# Designing a nanobody against a GIY-YIG nuclease family protein

The target is a GIY-YIG nuclease family protein from Bacteroidota, possibly a single domain of it. Its binding site combines a largely hydrophobic strand with nearby helices and loops. The binder is a 113-residue nanobody.

Target sequence: MKQEFVVYILYSVKNKKTYVGITNNLIERFKSHNERGHGWTQKYRPWIVVWVEFFQDKEKARKKERYFKSGSGHYAKIKIIHDFLQTSGSYSSDS

Starting nanobody: EVQLVESGGGVVQPGGSLRLSCVASRIGYNIEIAAWYRQTPGNQRDWLATILSAGITNYADSVKGRFTVSRDNAKNTVYLQMNSLRPEDTALYYCRDVLKQYWGQGTLVTVSS

Modelled complex:
Amino acid sequence: MKQEFVVYILYSVKNKKTYVGITNNLIERFKSHNERGHGWTQKYRPWIVVWVEFFQDKEKARKKERYFKSGSGHYAKIKIIHDFLQTSGSYSSDS
Amino acid sequence: EVQLVESGGGVVQPGGSLRLSCVASRIGYNIEIAAWYRQTPGNQRDWLATILSAGITNYADSVKGRFTVSRDNAKNTVYLQMNSLRPEDTALYYCRDVLKQYWGQGTLVTVSS
Repeated sequence: MKQEFVVYILYSVKNKKTYVGITNNLIERFKSHNERGHGWTQKYRPWIVVWVEFFQDKEKARKKERYFKSGSGHYAKIKIIHDFLQTSGSYSSDS
Repeated sequence: EVQLVESGGGVVQPGGSLRLSCVASRIGYNIEIAAWYRQTPGNQRDWLATILSAGITNYADSVKGRFTVSRDNAKNTVYLQMNSLRPEDTALYYCRDVLKQYWGQGTLVTVSS
């Protein structure tokens, strides 16, 4: 049976931190980052999801994760975060 | 309990276009991360596209350039615009709320000459 791998990016608005991860269970992993876990990301809660990309091939997912962690992927992350903040700010001003 | 409701499926000729919609059954419910999947008989559901509430999108290679996911946050509605449809796109199409484990019942798209 095919397995689903997820590459995701988290952003901490309060702390201006990013986290790139890979998982086969995004819901449990997100809870670990925001609620139950004891790792590095615990320090910078709360986290929001700003990128989700699904793969059936683990190697392709790992390649995408490495890209986001690389120098050339750095600009892609910055653009993702800037686009998120501009859109979220726009909708916030409407309320 | 919240249900997602897909609509817009139908029969179309190869090369044609369809626009699918997905809404939550509860008024005011916000689908934070929406994804579209499709399923053919005897197979697992295949991921097609994802859109976040901020409008960030990404696509599976198999549909990139032909399908566009979008959303209207004021209407709390997510769309899948499907262009240049092929017989291989015939499937039951599902909307998913990725962070809440909610799925729709599906809308059937049939592409045949």

All structures here are models, so every effect on binding is a prediction rather than a measurement. Residues are numbered sequentially along each chain, not by an antibody scheme.

At the start, the nanobody's CDR1 and CDR2 loops lie against the target strand from V49 to V52, and CDR2 also reaches target F84. CDR3 meets target L26, I27 and F54, while salt bridges join binder D46 to target K2 and binder R96 to target E4. Each step changes the nanobody and is compared with the best design so far.

## CDR2 and its neighboring loops

Step 1. What does T50S, at the base of CDR2, do?

Result: Computed binding is about the same, and the starting design stays. Threonine and serine both only graze target V52 and F54, so the lost methyl group probably contributes little.

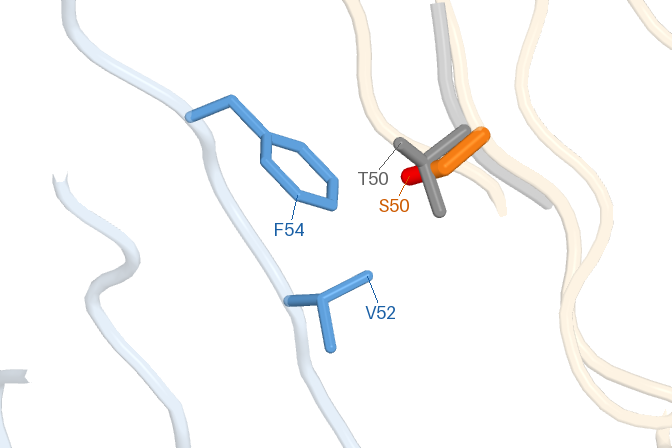
T50S beside target V52 and F54, with the old side chain gray, the new one orange and target residues blue. These views use one predicted model apiece and draw its polar contacts as dashes; the description keeps to bonds found in a majority of the models.

Step 2. How does G55L in CDR2 fare?

Result: Computed binding goes up, and this becomes the best design so far. Glycine has no steady contact, whereas leucine rests against target D83 and T87, probably covering surface that was unused. Binder L52 also gains target W51 and binder S53 hydrogen-bonds to target T87, although binder A54 leaves target F84.

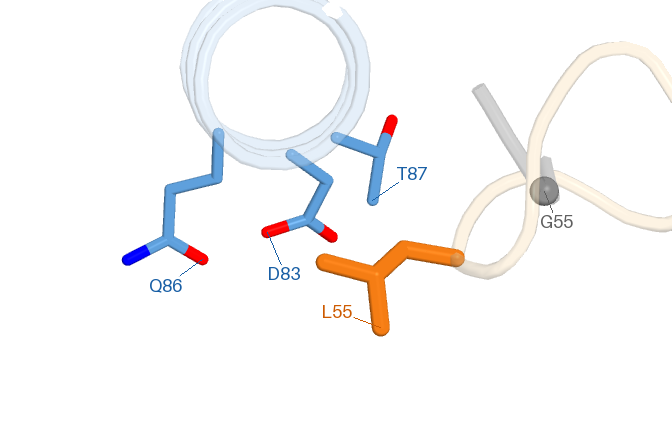
G55L with target D83, Q86 and T87.

Step 3. What follows from A35Y in CDR1, N58V in CDR2 and L99W in CDR3?

Result: The variant is far inferior by the score and is dropped. It has no reliable pose. Previously, binder A35 brushed target F54, binder L99 met target L26, and binder N58 lay on target W51 and hydrogen-bonded to the V52 backbone. Valine lacks a polar side chain and the two aromatics may crowd the interface, but these effects cannot be separated.

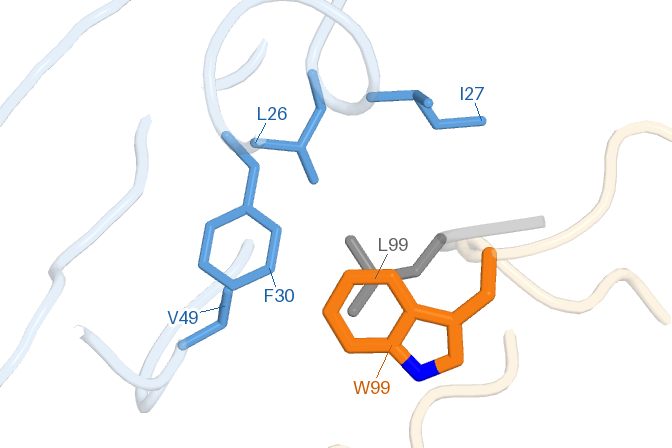
L99W, overlaid on the earlier pose, with target L26, I27, F30 and V49.

Step 4. How do S53Y, I56P and N58D work together in CDR2?

Result: They are predicted to impair binding severely and are discarded. No convincing complex forms. The original residues supply hydrogen bonds to target T87 and V52, and binder I56 nestles among target W51, I80, D83 and F84. Proline may distort the loop, and aspartate cannot donate a hydrogen bond as asparagine does, though no single change can be blamed.

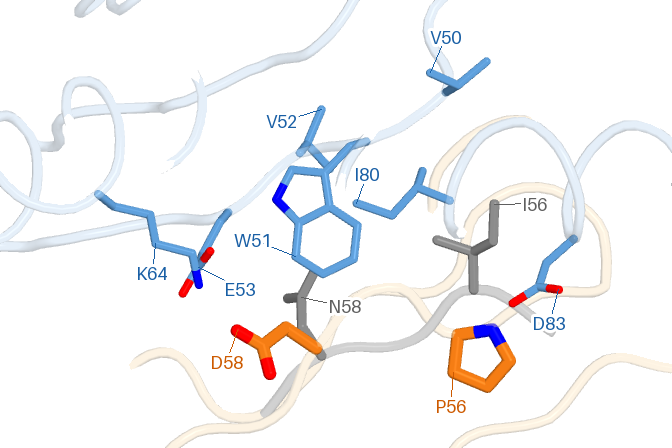
N58D and I56P near target V50, W51, V52, E53, I80 and D83.

Step 5. What is the effect of V98I in CDR3?

Result: Computed binding goes down, so valine stays. Isoleucine keeps valine's contact with target F54 and adds target V52. The contacts do not explain the decline, a reminder that touching more residues need not mean a better fit.

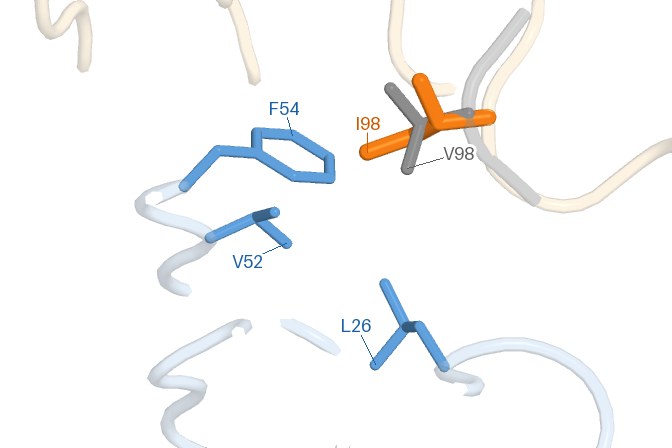
V98I with target L26, V52 and F54.

## The target's strand and flanking helices

Step 6. What happens with S53R and N58T in CDR2, plus Q101N in CDR3?

Result: The variant is superior by the score and becomes the best design so far. Binder R53 trades serine's hydrogen bond to target T87 for contact with target Y91. Binder T58 preserves both the contact with target W51 and the bond to the V52 backbone, while the shorter N101 only skims target I27.

Elsewhere, binder I33, W47 and A54 gain target V52, E53 and F84, respectively, while binder L52, L55 and I56 lose target W51, D83 and I80. The credit belongs to the three changes as a set.

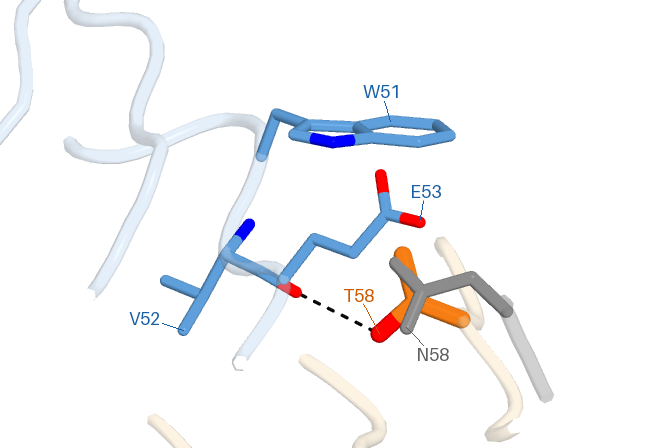
N58T with target W51, V52 and E53.

Step 7. How does the design respond to N30T in CDR1, I56V in CDR2 and the reversion N101Q in CDR3?

Result: It is inferior by the score, and none is kept. Binder position 30 has no lasting contact either way. Glutamine regains target I27 and binder L52 picks up target F84, but the smaller V56 loses target V50 while holding W51 and F84. Thinner hydrophobic packing there is one possible cause.

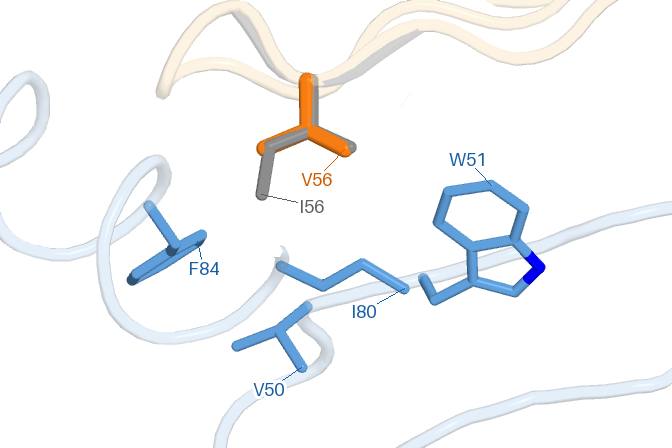
I56V with target V50, W51, I80 and F84.

Step 8. What do T50F and L55H do in CDR2?

Result: Computed binding drops sharply, and the pair is rejected. The model finds no dependable pose. Phenylalanine may be too bulky where threonine lightly touches target V52 and F54, and the more polar histidine may be a poor substitute for leucine against target T87. Either could be responsible.

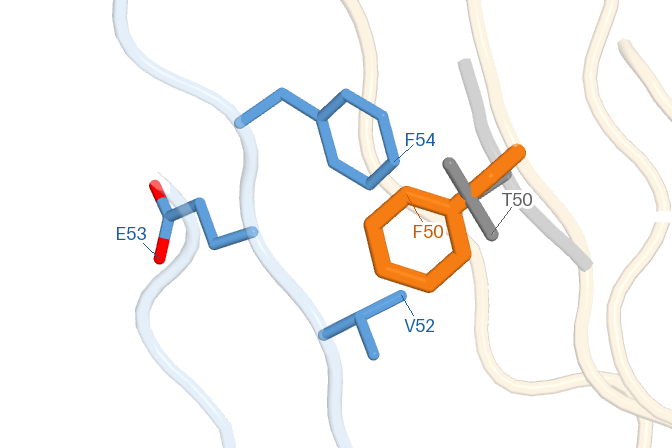
T50F with target V52, E53 and F54.

Step 9. What about L52M with T57I, both in CDR2?

Result: The pair is predicted to impair binding and is set aside. Methionine spreads across target V49 to V52, where leucine meets only V50, but isoleucine loses threonine's faint contact with target W51. Binder Q44, W47 and I56 also lose target M1, E53 and V50, respectively. These scattered losses may outweigh the local gain.

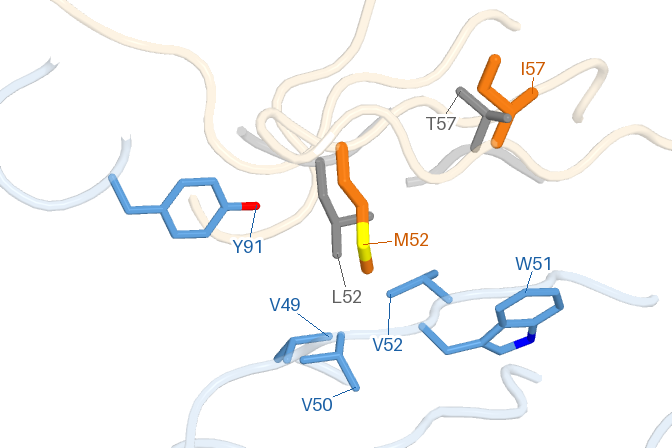
L52M and T57I with target V49, V50, W51, V52 and Y91.

Step 10. How does A54D in CDR2 turn out?

Result: Computed binding falls steeply, so alanine remains. Alanine sits against target F84 and T87, with a backbone hydrogen bond to T87. Aspartate loses all of this and merely brushes target S90, while binder I56 leaves target V50 and W51 and binder Q44 leaves target M1. A charge probably fits poorly beside the phenylalanine ring, displacing the loop.

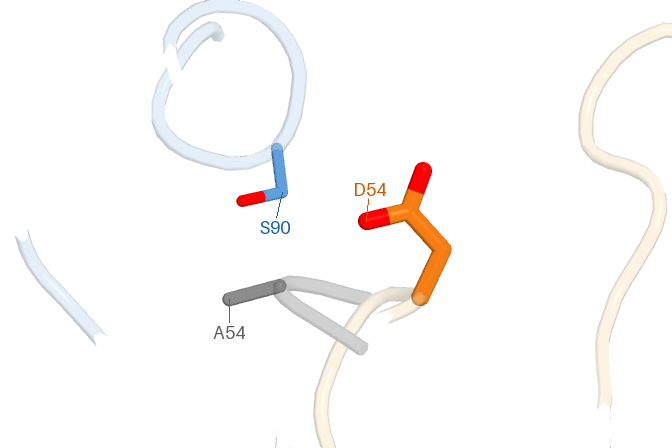
A54D near target S90, with the old binder overlaid on the new pose.

Step 11. What comes of L52R and I56M in CDR2?

Result: The variant is far inferior by the score and is not kept. Arginine retains target V50, adds V49 and F84, and hydrogen-bonds to the V49 backbone. Methionine exchanges target W51 for I80, and binder L99 loses target L26. Burying a charge among hydrophobic residues may cost more than the new bond returns, though methionine could share the blame.

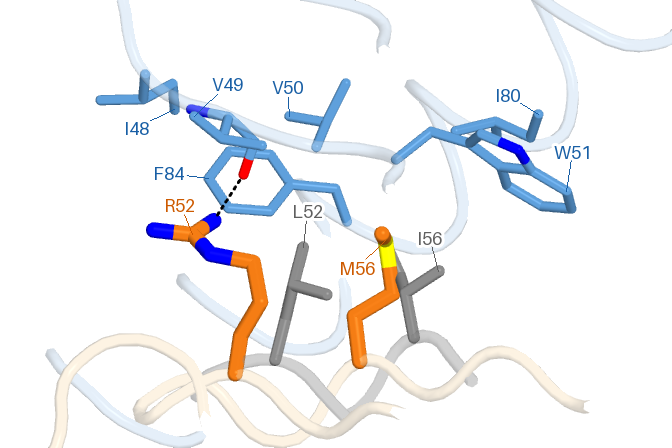
I56M and L52R with target V49, V50, W51, I80 and F84.

Step 12. What does T58I do in CDR2?

Result: This change is predicted to impair binding, and threonine stays. Isoleucine touches target W51 and E53 but loses the hydrogen bond to the V52 backbone, and binder I56 slips off target W51. Asparagine and threonine both make that bond, which suggests the strand's edge favors a polar partner.

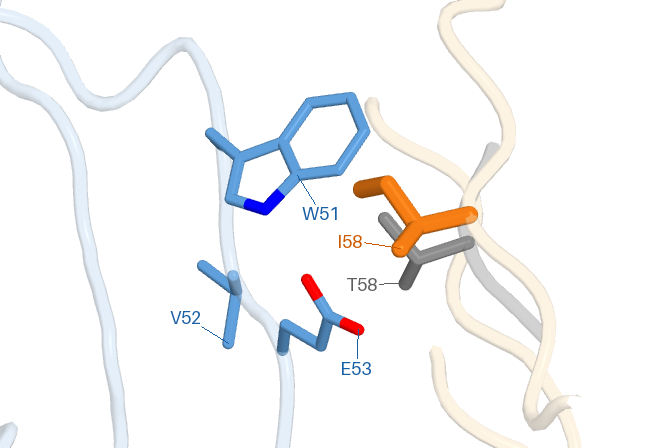
T58I with target W51, V52 and E53.

## CDR1 and CDR2 across the strand

Step 13. How do I33Y in CDR1 and L55F in CDR2 fare?

Result: Computed binding goes down a long way, and both are dropped. Tyrosine keeps target V49 and hydrogen-bonds to its backbone, but loses target V52. Phenylalanine makes only glancing contact with target T87, where leucine sits firmly. One or both rings may be the wrong shape for these surfaces.

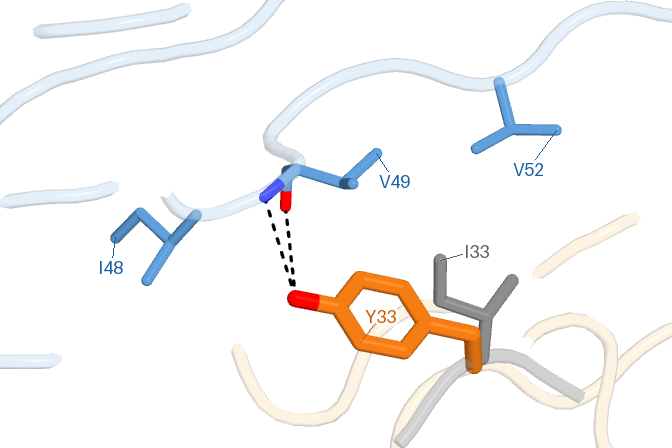
I33Y with target I48, V49 and V52.

Step 14. What happens with I33R in CDR1 and T50P in CDR2?

Result: The pair is predicted to improve binding and gives a new best design so far. The pose shifts. Arginine gives up isoleucine's contacts with target V49 and V52 and finds no steady partner, while proline settles onto target V52 and F54, which threonine only grazes.

Binder A35 gains target F54, binder Y37 gains target M1, and binder R45 pairs backbone to backbone with target K2. Binder D46 loses its hydrogen bond to target Q56, and binder W47 and A54 leave target E53 and F84. Proline's compact, nonpolar ring plausibly suits the strand, but either change could drive the shift.

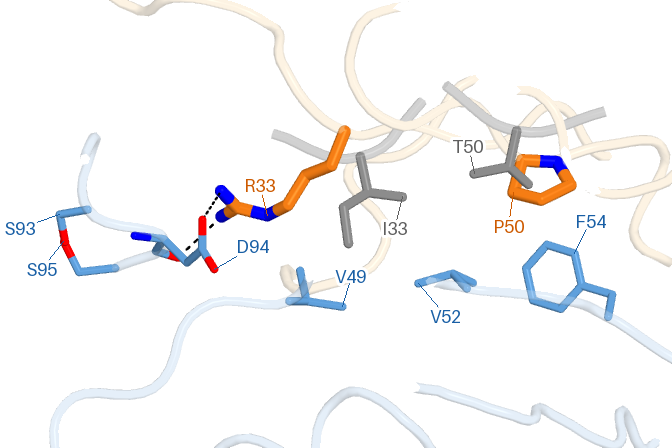
I33R and T50P with target V49, V52, F54, S93, D94 and S95.

Step 15. What does the reversion R53S do in CDR2?

Result: Computed binding plunges, so arginine is retained. The serine variant has no trustworthy pose. In the shifted complex, arginine lies along target F84, T87, G89 and S90, hydrogen-bonding to T87, S90 and the F84 backbone. Serine is probably too short to replace this network. Earlier designs dock with serine, so the need appears specific to this design.

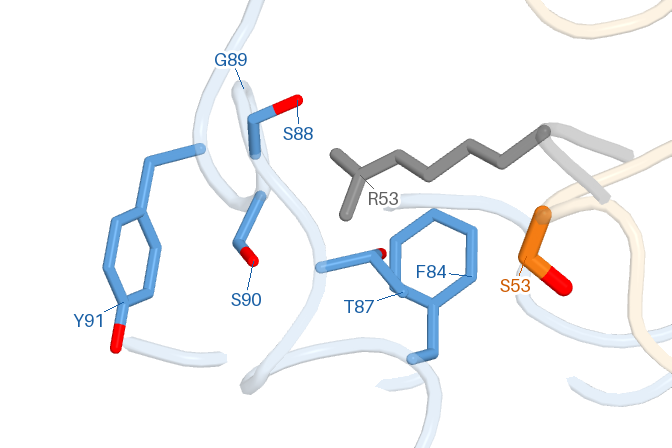
R53S, overlaid on the earlier pose, with target F84, T87, G89 and S90.

Step 16. What is the effect of L52T in CDR2?

Result: The variant is far inferior by the score, and leucine stays. No clear pose emerges. Leucine now covers target V50, W51 and V52, and the shorter, more polar threonine probably cannot fill that hydrophobic space.

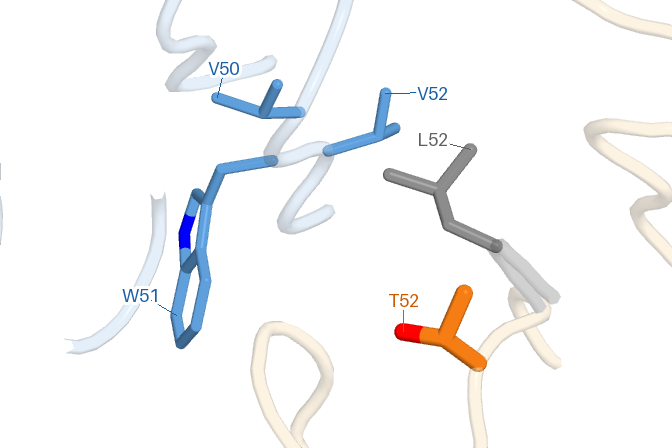
L52T, overlaid on the earlier pose, with target V50, W51 and V52.

Step 17. And L52N at the same position?

Result: It is predicted to impair binding greatly and is discarded. The pose is again uncertain. Asparagine is close to leucine in shape but presents a polar amide to the same patch, suggesting that nonpolar character matters as well as size.

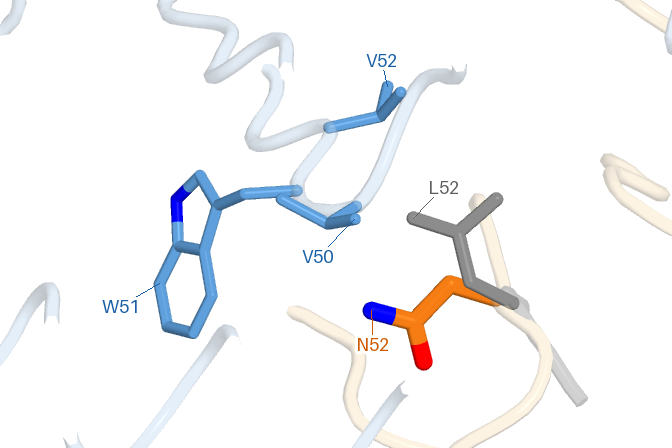
L52N, overlaid on the earlier pose, with target V50, W51 and V52.

## The whole interface

The best design overall comes from step 14 and carries I33R, T50P, S53R, G55L, N58T and Q101N. Its computed binding is far above the starting design's, and its interface is modeled with confidence.

Final nanobody: EVQLVESGGGVVQPGGSLRLSCVASRIGYNIERAAWYRQTPGNQRDWLAPILRALITTYADSVKGRFTVSRDNAKNTVYLQMNSLRPEDTALYYCRDVLKNYWGQGTLVTVSS

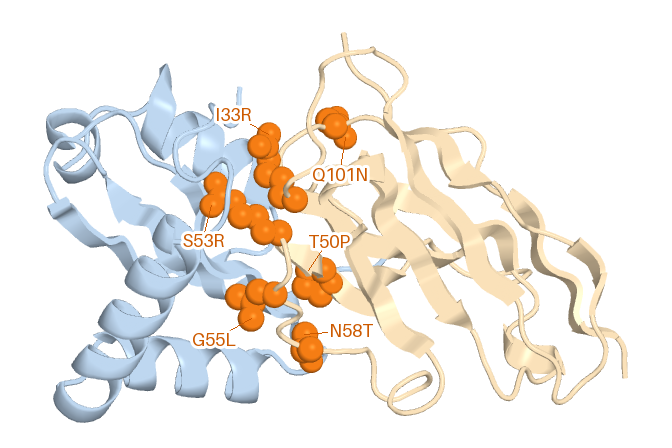
The final complex, with the target pale blue, the binder pale orange and side chains that differ from the start shown as orange spheres.

## What this target wants from a binder

The predictions favor nonpolar cover for the target strand from V50 to F54. Binder L52 is central, with compact P50 and A35 alongside, L55 on target W51 and W47 on target F54 to Q56. The strand's edge favors a small hydrogen-bonding side chain: in the final pose, binder T57 bonds to the target V52 backbone, while T58 rests on target E53 and F54.

At one side, the models favor a long hydrogen-bond donor, binder R53, reaching target F84 to S90. At the other, the framework holds target M1 and K2 through packing, the backbone bond from binder R45 and the salt bridge from binder D46. Aliphatic V98 and L99 in CDR3 meet target L26, with L99 also covering target F30 and V49.

In the designs where they are tested, the predictions argue against polar residues at binder position 52, aspartate at 54, isoleucine at 58 or 98, and shortening R53 in the final pose. Every combination that adds an aromatic ring also fares badly, although no ring is tested alone.